# Shaping a nanobody against a helical face of SCO1/2

The target is protein SCO1/2 from Thiohalomonas denitrificans, and the binder is a nanobody of 117 residues.

Target sequence: MRTALATFLVLLTGVGMLWTATDGARAFTTEGARRLDIRESPRPVPALILQDHTGSRFGLERFRGSWVVLDFIYTRCADLCITAGNTLSEIRDGLPDKRLGRDVSLLSISFDPTHDQLPQLEYYARRYRAHADHWSIARTSEPDRLPALLDTFGVTVIPDGWGGYEHNAAMYVIDPGGRLVAIFDYDDPSAVLVFLEGRP

Starting nanobody: QVQLAESGGGLVQPGGSLRLSCSASGGIDDSYYMGWYRQAPGKQRELVASISGGSSKYTNYADSVKGRFTISRDNVEKRVYLEMNNLKPEDTAVYYCNARRLALDYWGQGTQVTVSS

Co-folded model of the target and the binder:
Amino acid sequence: MRTALATFLVLLTGVGMLWTATDGARAFTTEGARRLDIRESPRPVPALILQDHTGSRFGLERFRGSWVVLDFIYTRCADLCITAGNTLSEIRDGLPDKRLGRDVSLLSISFDPTHDQLPQLEYYARRYRAHADHWSIARTSEPDRLPALLDTFGVTVIPDGWGGYEHNAAMYVIDPGGRLVAIFDYDDPSAVLVFLEGRP
Amino acid sequence: QVQLAESGGGLVQPGGSLRLSCSASGGIDDSYYMGWYRQAPGKQRELVASISGGSSKYTNYADSVKGRFTISRDNVEKRVYLEMNNLKPEDTAVYYCNARRLALDYWGQGTQVTVSS
Repeated sequence: MRTALATFLVLLTGVGMLWTATDGARAFTTEGARRLDIRESPRPVPALILQDHTGSRFGLERFRGSWVVLDFIYTRCADLCITAGNTLSEIRDGLPDKRLGRDVSLLSISFDPTHDQLPQLEYYARRYRAHADHWSIARTSEPDRLPALLDTFGVTVIPDGWGGYEHNAAMYVIDPGGRLVAIFDYDDPSAVLVFLEGRP
Repeated sequence: QVQLAESGGGLVQPGGSLRLSCSASGGIDDSYYMGWYRQAPGKQRELVASISGGSSKYTNYADSVKGRFTISRDNVEKRVYLEMNNLKPEDTAVYYCNARRLALDYWGQGTQVTVSS
């Protein structure tokens, strides 16, 4: 009787601790915990100077006052980046004209600035019909600052031994105050559109 | 061709509950995001709640209904639901089901919800 009661109390305590630690099991996975943390504690995005596919140079602060939907790319990427590029295209095509290029901008940042120079960015932009008035395909001219940016977004980039990379692809949302506020699956454009709906 | 039909509206007392249902026919799949809008007499149509079609089923609510209303969807049965709790007189409106994908934008005919003593 005492052993059964003690076992039951240990189990109840463990379940209670899991509920508290996982916010009712919504953060059960490591990725779920990361996304919940960002939603509850938005992260300021560090400064970085970019050059987009048109040759235009600007800092990330250019986007203050606008929502930004962001992904990280490299232009030699195959299957995963094709899906991510299609997702951003669907988000672009699903936004009302009054929002796209006005209070919502799209941004793709290369994490491979050595290989992704202006001609590679221009080619990527052509593939997805990315026009710079609403969607910038960019690299940084400050590669020493790129690791801090990737760390803020929780992006891990690992060389694959074949001249490419493995990375955790996602869609990121930056609010008009310049804070990372949400992370979505790289293949779910409707979640991003639902998030933006009703947020001026 | 997507067609939407709402049901579950009616008359309810303040503090009461209703569950709206929207049945979708045609080519609805998980590439559509769906939602509920409402329009009171003399007012513009406003968002109540929306839900994505993907695996996350991400939801968005108007501030006036947060904590009281719950949107959900069943992609197998092609239905979207709005569970409305703690109803108030200001929730009185015609409620419309909506489905969207890219430039496509489909609406139901609406169902009346009246909250009155």

The site is mostly helical, with target E90, D93 and G94 on one stretch and S190, A191, L193 and V194 on another. F184 comes from a strand, and D188 and E197 from loops. Nanobody numbering is sequential along the chain.

All structures and binding effects here are model predictions, not experimental results. The starting nanobody has no reliable placement on the target. Each variant is built on, and compared with, the leading design at that point, called the template.

## CDR1 and CDR3 against the helices

The first variant combines Y33L in CDR1 with L102G in CDR3, and predicted affinity is higher. The nanobody now takes up a defined position, with L33 resting against target S190, L193 and V194, and G102 grazing target E90, D93 and G94. Leucine suits that largely nonpolar patch, and glycine may relieve crowding, but this variant cannot divide the credit. The pair becomes the template.

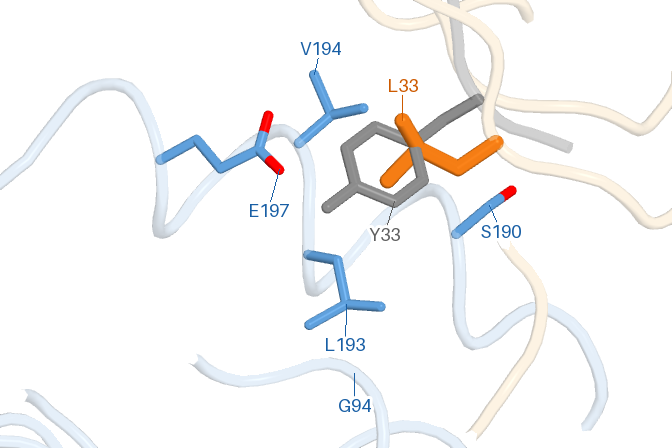
Y33L near target S190, L193 and V194, with the old side chain in gray, the new one in orange and target residues in blue, as in all the close-ups. Throughout, dashed lines are the polar contacts of just the one model drawn; the discussion ignores those that don't recur across predictions.

## CDR2 and the surface around A191

S52N, in CDR2, makes the nanobody much less likely to bind, by the model. S52 sits against target S190 and A191, and with asparagine the complex no longer settles. The longer amide probably lacks room where the backbones come close.

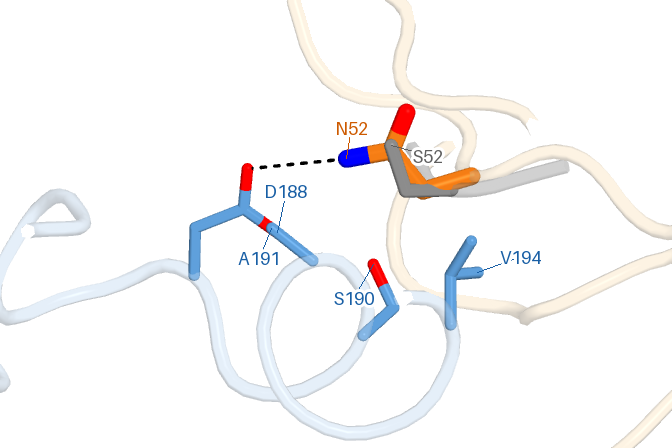
S52N beside target D188, S190, A191 and V194.

With S56K in CDR2 and G102H in CDR3, predicted affinity drops sharply. S56 has no lasting contact in the template and G102 only skims the target helix, yet the variant cannot be placed reliably. A ring replacing glycine could crowd that helix, though the lysine may also contribute.

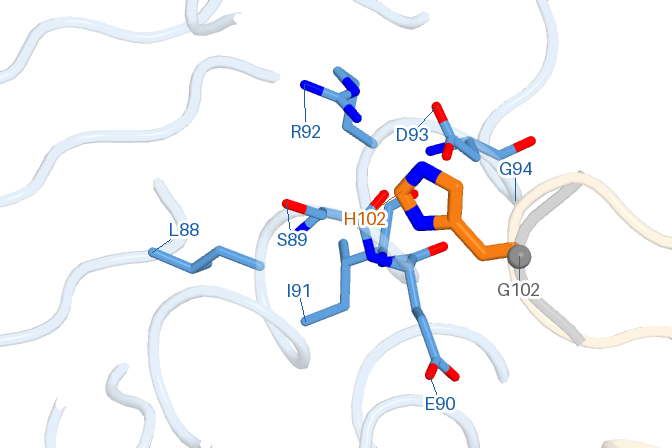
G102H, laid onto the template's pose, near target E90, D93 and G94.

S56T on its own leaves predicted affinity about the same. Threonine brushes target D188, where serine makes no steady contact, so the extra methyl seems to matter little at this edge. The template keeps serine.

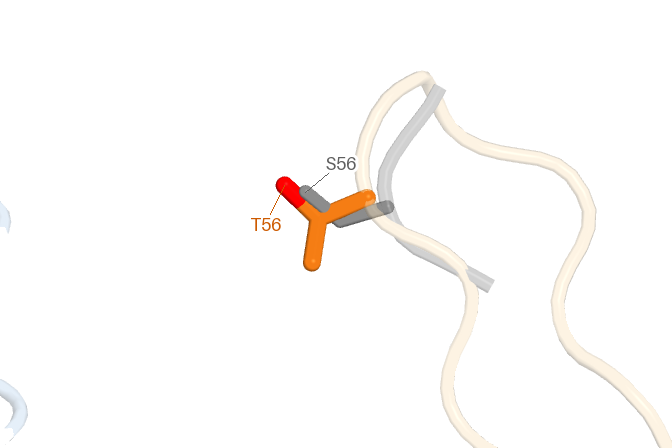
S56T, with no target residue close enough to be drawn.

For I51E, in CDR2, predicted affinity is far lower. I51 has only a glancing contact with target V194, but glutamate costs the nanobody its defined position. This isoleucine usually points into the nanobody core, so a charge here may disturb the support for the loop.

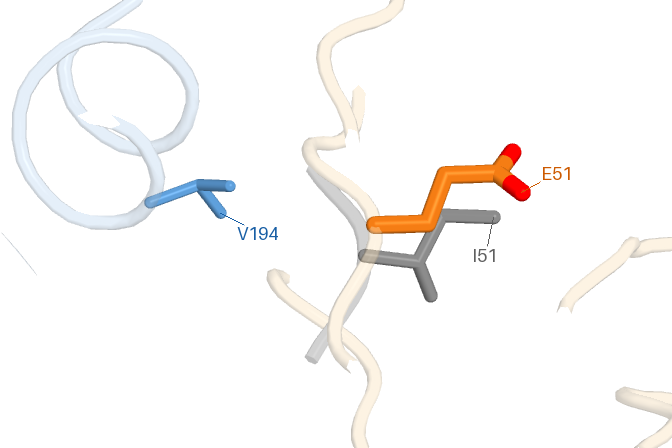
I51E with target V194.

Pairing S52W with Y58F, both in CDR2, leaves binding much less likely, by the model. The template has S52 against target S190 and A191 and Y58 against target F184 and A191, whereas the variant finds no dependable arrangement. Tryptophan is the natural suspect where even asparagine fails, but the loss of the tyrosine hydroxyl is not tested separately.

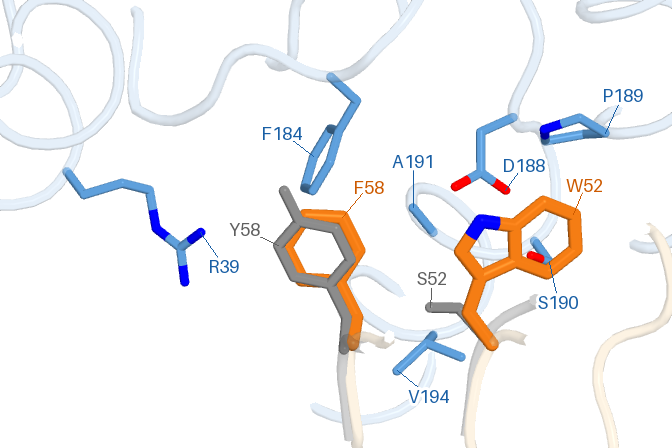
S52W and Y58F, laid onto the template's pose, near target F184, S190, A191 and V194.

Y58V lowers predicted affinity. Valine still meets target F184 and A191 and adds V194, while nanobody L33 loses its contact with target S190. A short branched side chain probably covers this nonpolar patch less well than a broad ring, even though it touches more residues.

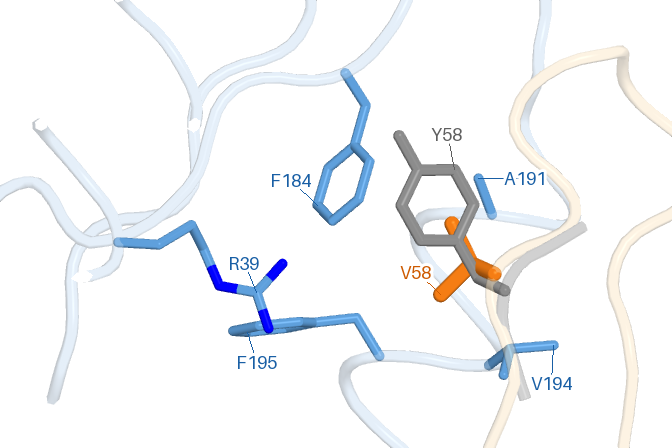
Y58V near target F184, A191 and V194.

## CDR2 and CDR3 among the acidic residues

G102N makes the nanobody less likely to bind, by the model. Asparagine presses against target E90 and D93, which glycine only grazes. Elsewhere, nanobody Y37 and S56 gain hydrogen bonds to target E197 and D188 respectively, and nanobody L47 meets E197. These gains do not explain the decline, but a side chain at 102 may push the nanobody into a poorer overall fit.

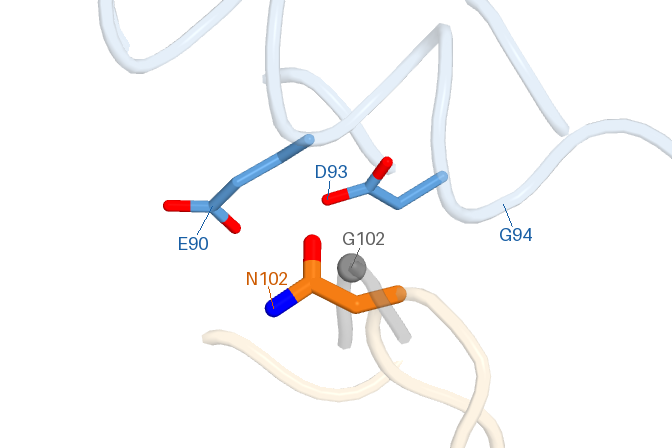
G102N facing target E90, D93 and G94.

When S50F in CDR2 accompanies G102Y, predicted affinity falls a long way. In the template, S50 hydrogen-bonds to target E197 and G102 lies lightly along the other helix. With rings at both positions the model cannot settle on a complex, and either could be too bulky.

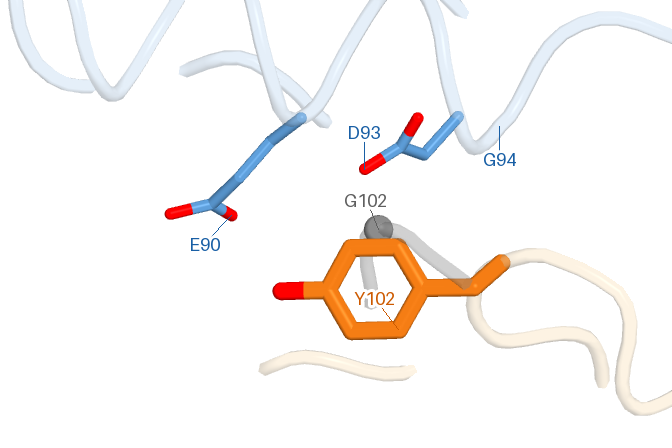
G102Y facing target E90, D93 and G94.

S52T gives a much lower predicted affinity. Threonine keeps the hydroxyl and adds only a methyl, yet the serine's fit against target S190 and A191 gives way to an uncertain placement. As with asparagine, the likely problem is space.

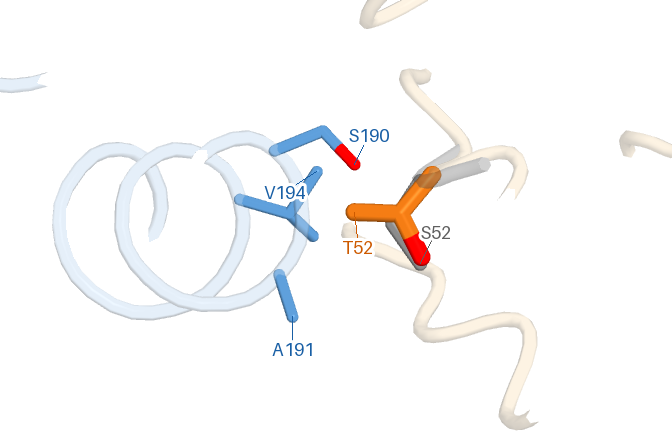
S52T, laid onto the template's pose, beside target S190, A191 and V194.

Together, S50I and G53Y in CDR2 leave the nanobody about as likely to bind, by the model. I50 trades the hydrogen bond to target E197 for side-chain contact with V194 and E197. Y53 keeps glycine's backbone hydrogen bond to target S190, leans on that residue and adds a hydrogen bond to target E90.

In the nanobody framework, Y37 gains a hydrogen bond to target E197, L47 comes against the same residue, and N60 bonds to the backbone of target V194. However, L33 loses target S190 and S52 loses target A191. Gains and losses may cancel, and neither mutation is carried forward.

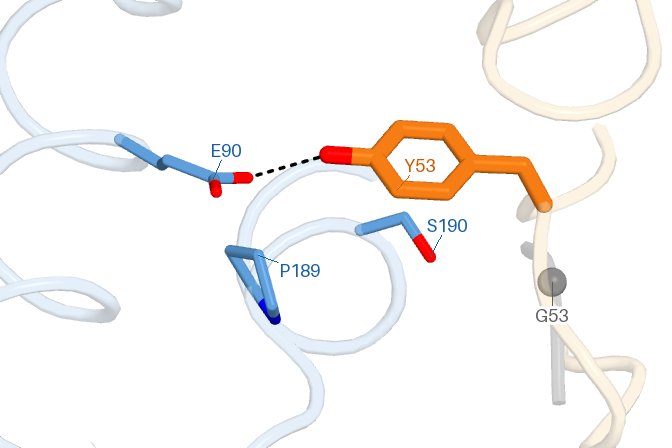
G53Y near target E90, P189 and S190.

The combination of S50H and Y58L sends predicted affinity far lower. It replaces both the serine bonded to target E197 and the ring covering target F184 and A191, and no convincing complex remains. Either change could be responsible.

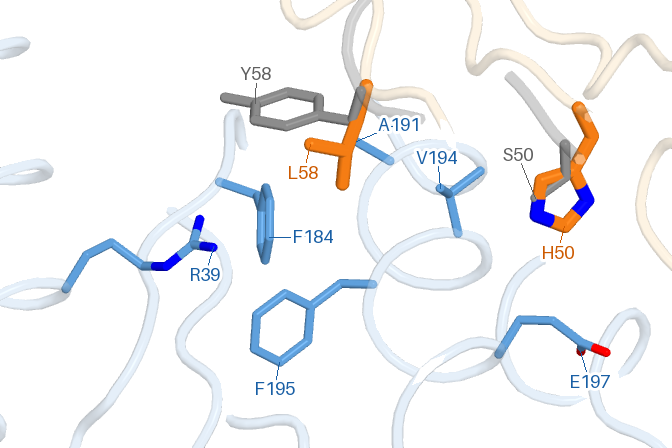
Y58L and S50H near target F184, A191, V194 and E197.

A variant carrying T59V in CDR2 and R101Y in CDR3 is far less likely to bind, by the model. T59 only skims target V194, as R101 does target E90, so these contacts hardly explain why the placement becomes unreliable. Removing a positive charge beside an acidic surface is one possible cause.

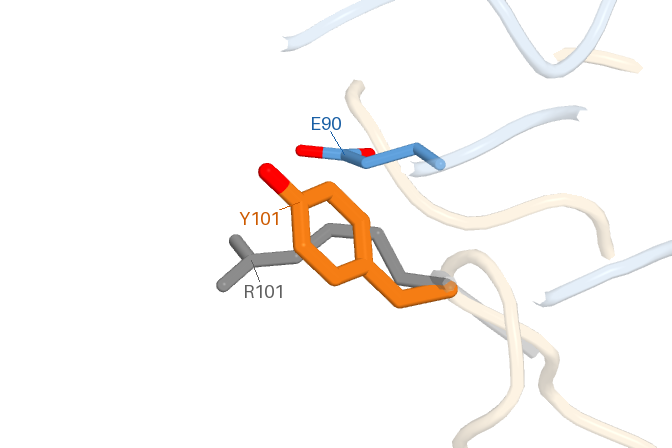
R101Y, laid onto the template's pose, with target E90.

S50L alone brings a much higher predicted affinity. The serine's hydrogen bond to target E197 is replaced by leucine lying against V194 and E197, and nanobody N60 gains hydrogen bonds to the backbone of both. Nanobody R100 loses its salt bridge with E197, apparently an affordable price.

Leucine probably fills the space beside the valine and the carbon stem of the glutamate. Isoleucine reaches the same residues with no net gain, but it differs in shape and comes with G53Y. The S50L variant becomes the template.

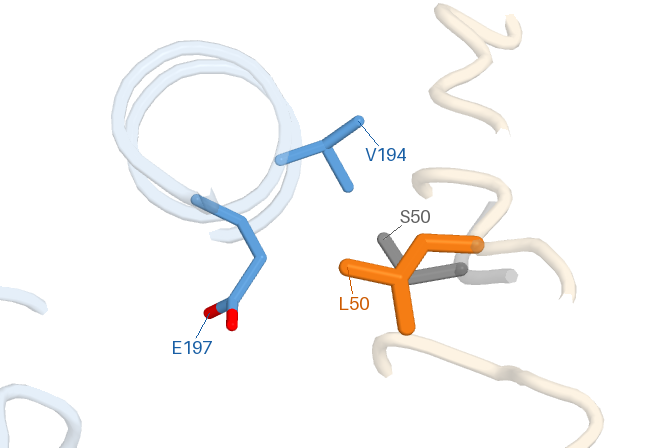
S50L against target V194 and E197.

## The loops around D188 and S190

Reverting with L33Y while adding S56A makes predicted affinity much lower. In this template L33 lies against target S190, L193 and V194, and S56 brushes target D188. Like the starting nanobody, which also has Y33, the variant has no settled position. That suggests the ring fits poorly, although the alanine's share is unknown.

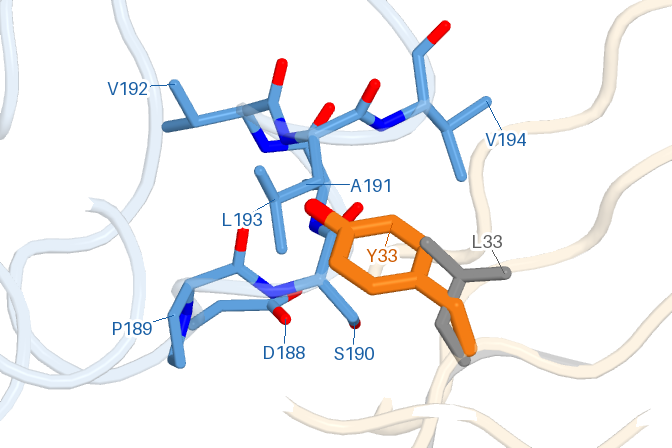
L33Y, laid onto the template's pose, near target S190, L193 and V194.

With S56E, the nanobody is more likely to bind, by the model. Glutamate, like serine, only brushes target D188, and bringing like charges together would not normally help. Nanobody N60 gains closer contact with target E197 while L33 loses target V194, hinting at a small shift, but the contacts do not really explain the gain. E56 joins the template.

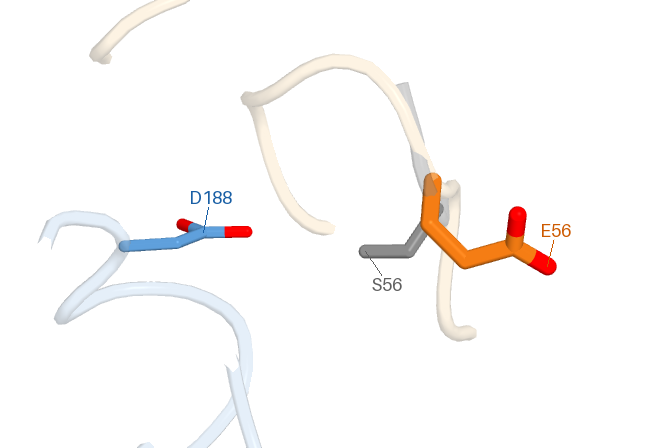
S56E near target D188.

Restoring the original CDR3 residue with G102L lowers predicted affinity greatly. Leucine leans on target E90, where glycine skims E90, D93 and G94, and nanobody L33 regains target V194. This isolates the value of glycine in the current template. Since asparagine also does worse, the helix seems to favor having no side chain here.

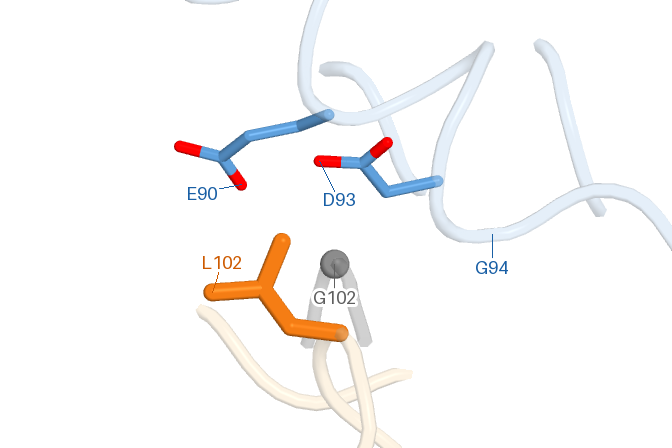
G102L facing target E90, D93 and G94.

S52D leaves the nanobody far less likely to bind, by the model. Aspartate replaces the serine tucked against target S190 and A191, and the complex loses its definition. Repulsion from target D188 may contribute, but neutral replacements fail too, so size is the simpler explanation.

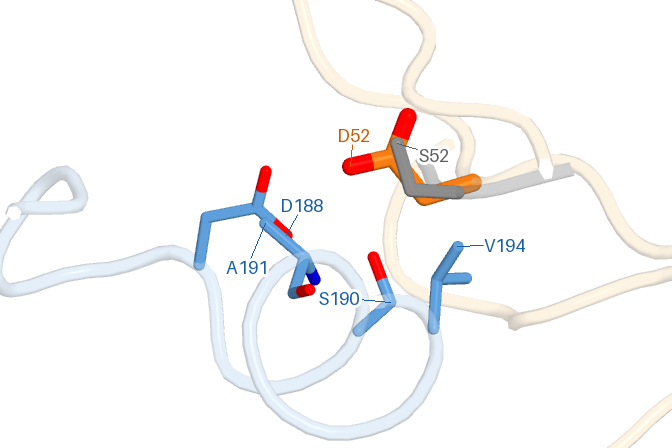
S52D, laid onto the template's pose, beside target D188, S190, A191 and V194.

## The interface as a whole

The best design carries Y33L, S50L, S56E and L102G. Its predicted affinity is far higher than that of the starting nanobody, and its interface is modelled with confidence.

Final nanobody: QVQLAESGGGLVQPGGSLRLSCSASGGIDDSYLMGWYRQAPGKQRELVALISGGSEKYTNYADSVKGRFTISRDNVEKRVYLEMNNLKPEDTAVYYCNARRGALDYWGQGTQVTVSS

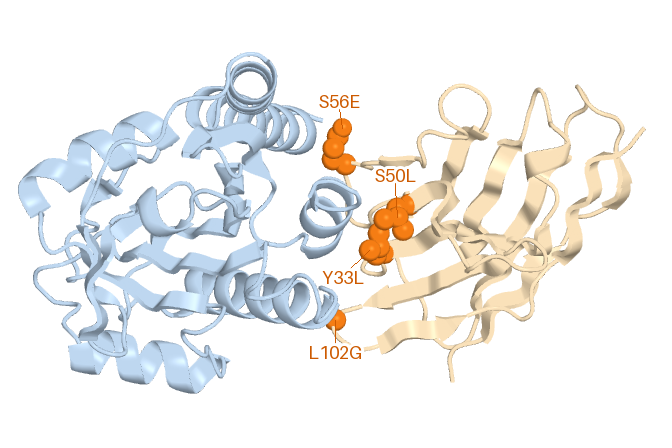
The final complex, with the target in pale blue, the nanobody in pale orange and the side chains that differ from the start as orange spheres.

The predictions favor nonpolar cover along the target surface from S190 to E197. Nanobody L33 lies against target S190 and L193, L47 and L50 meet target E197, and the Y58 ring spans target F184, A191 and V194. Polar contacts complete the fit: the G53 backbone bonds to target S190, N60 bonds to the backbone of target V194 and E197, and R101 forms a salt bridge with target E90. Glutamate is favored at nanobody position 56, for unclear reasons.

Where the nanobody approaches the helices closely, the predictions favor small residues, with serine at 52 and glycine at 102. They argue against enlarging either one, putting glutamate at 51 or shortening Y58 to valine. Rings at 33 and 50 also look unfavorable, though that evidence comes only from paired mutations.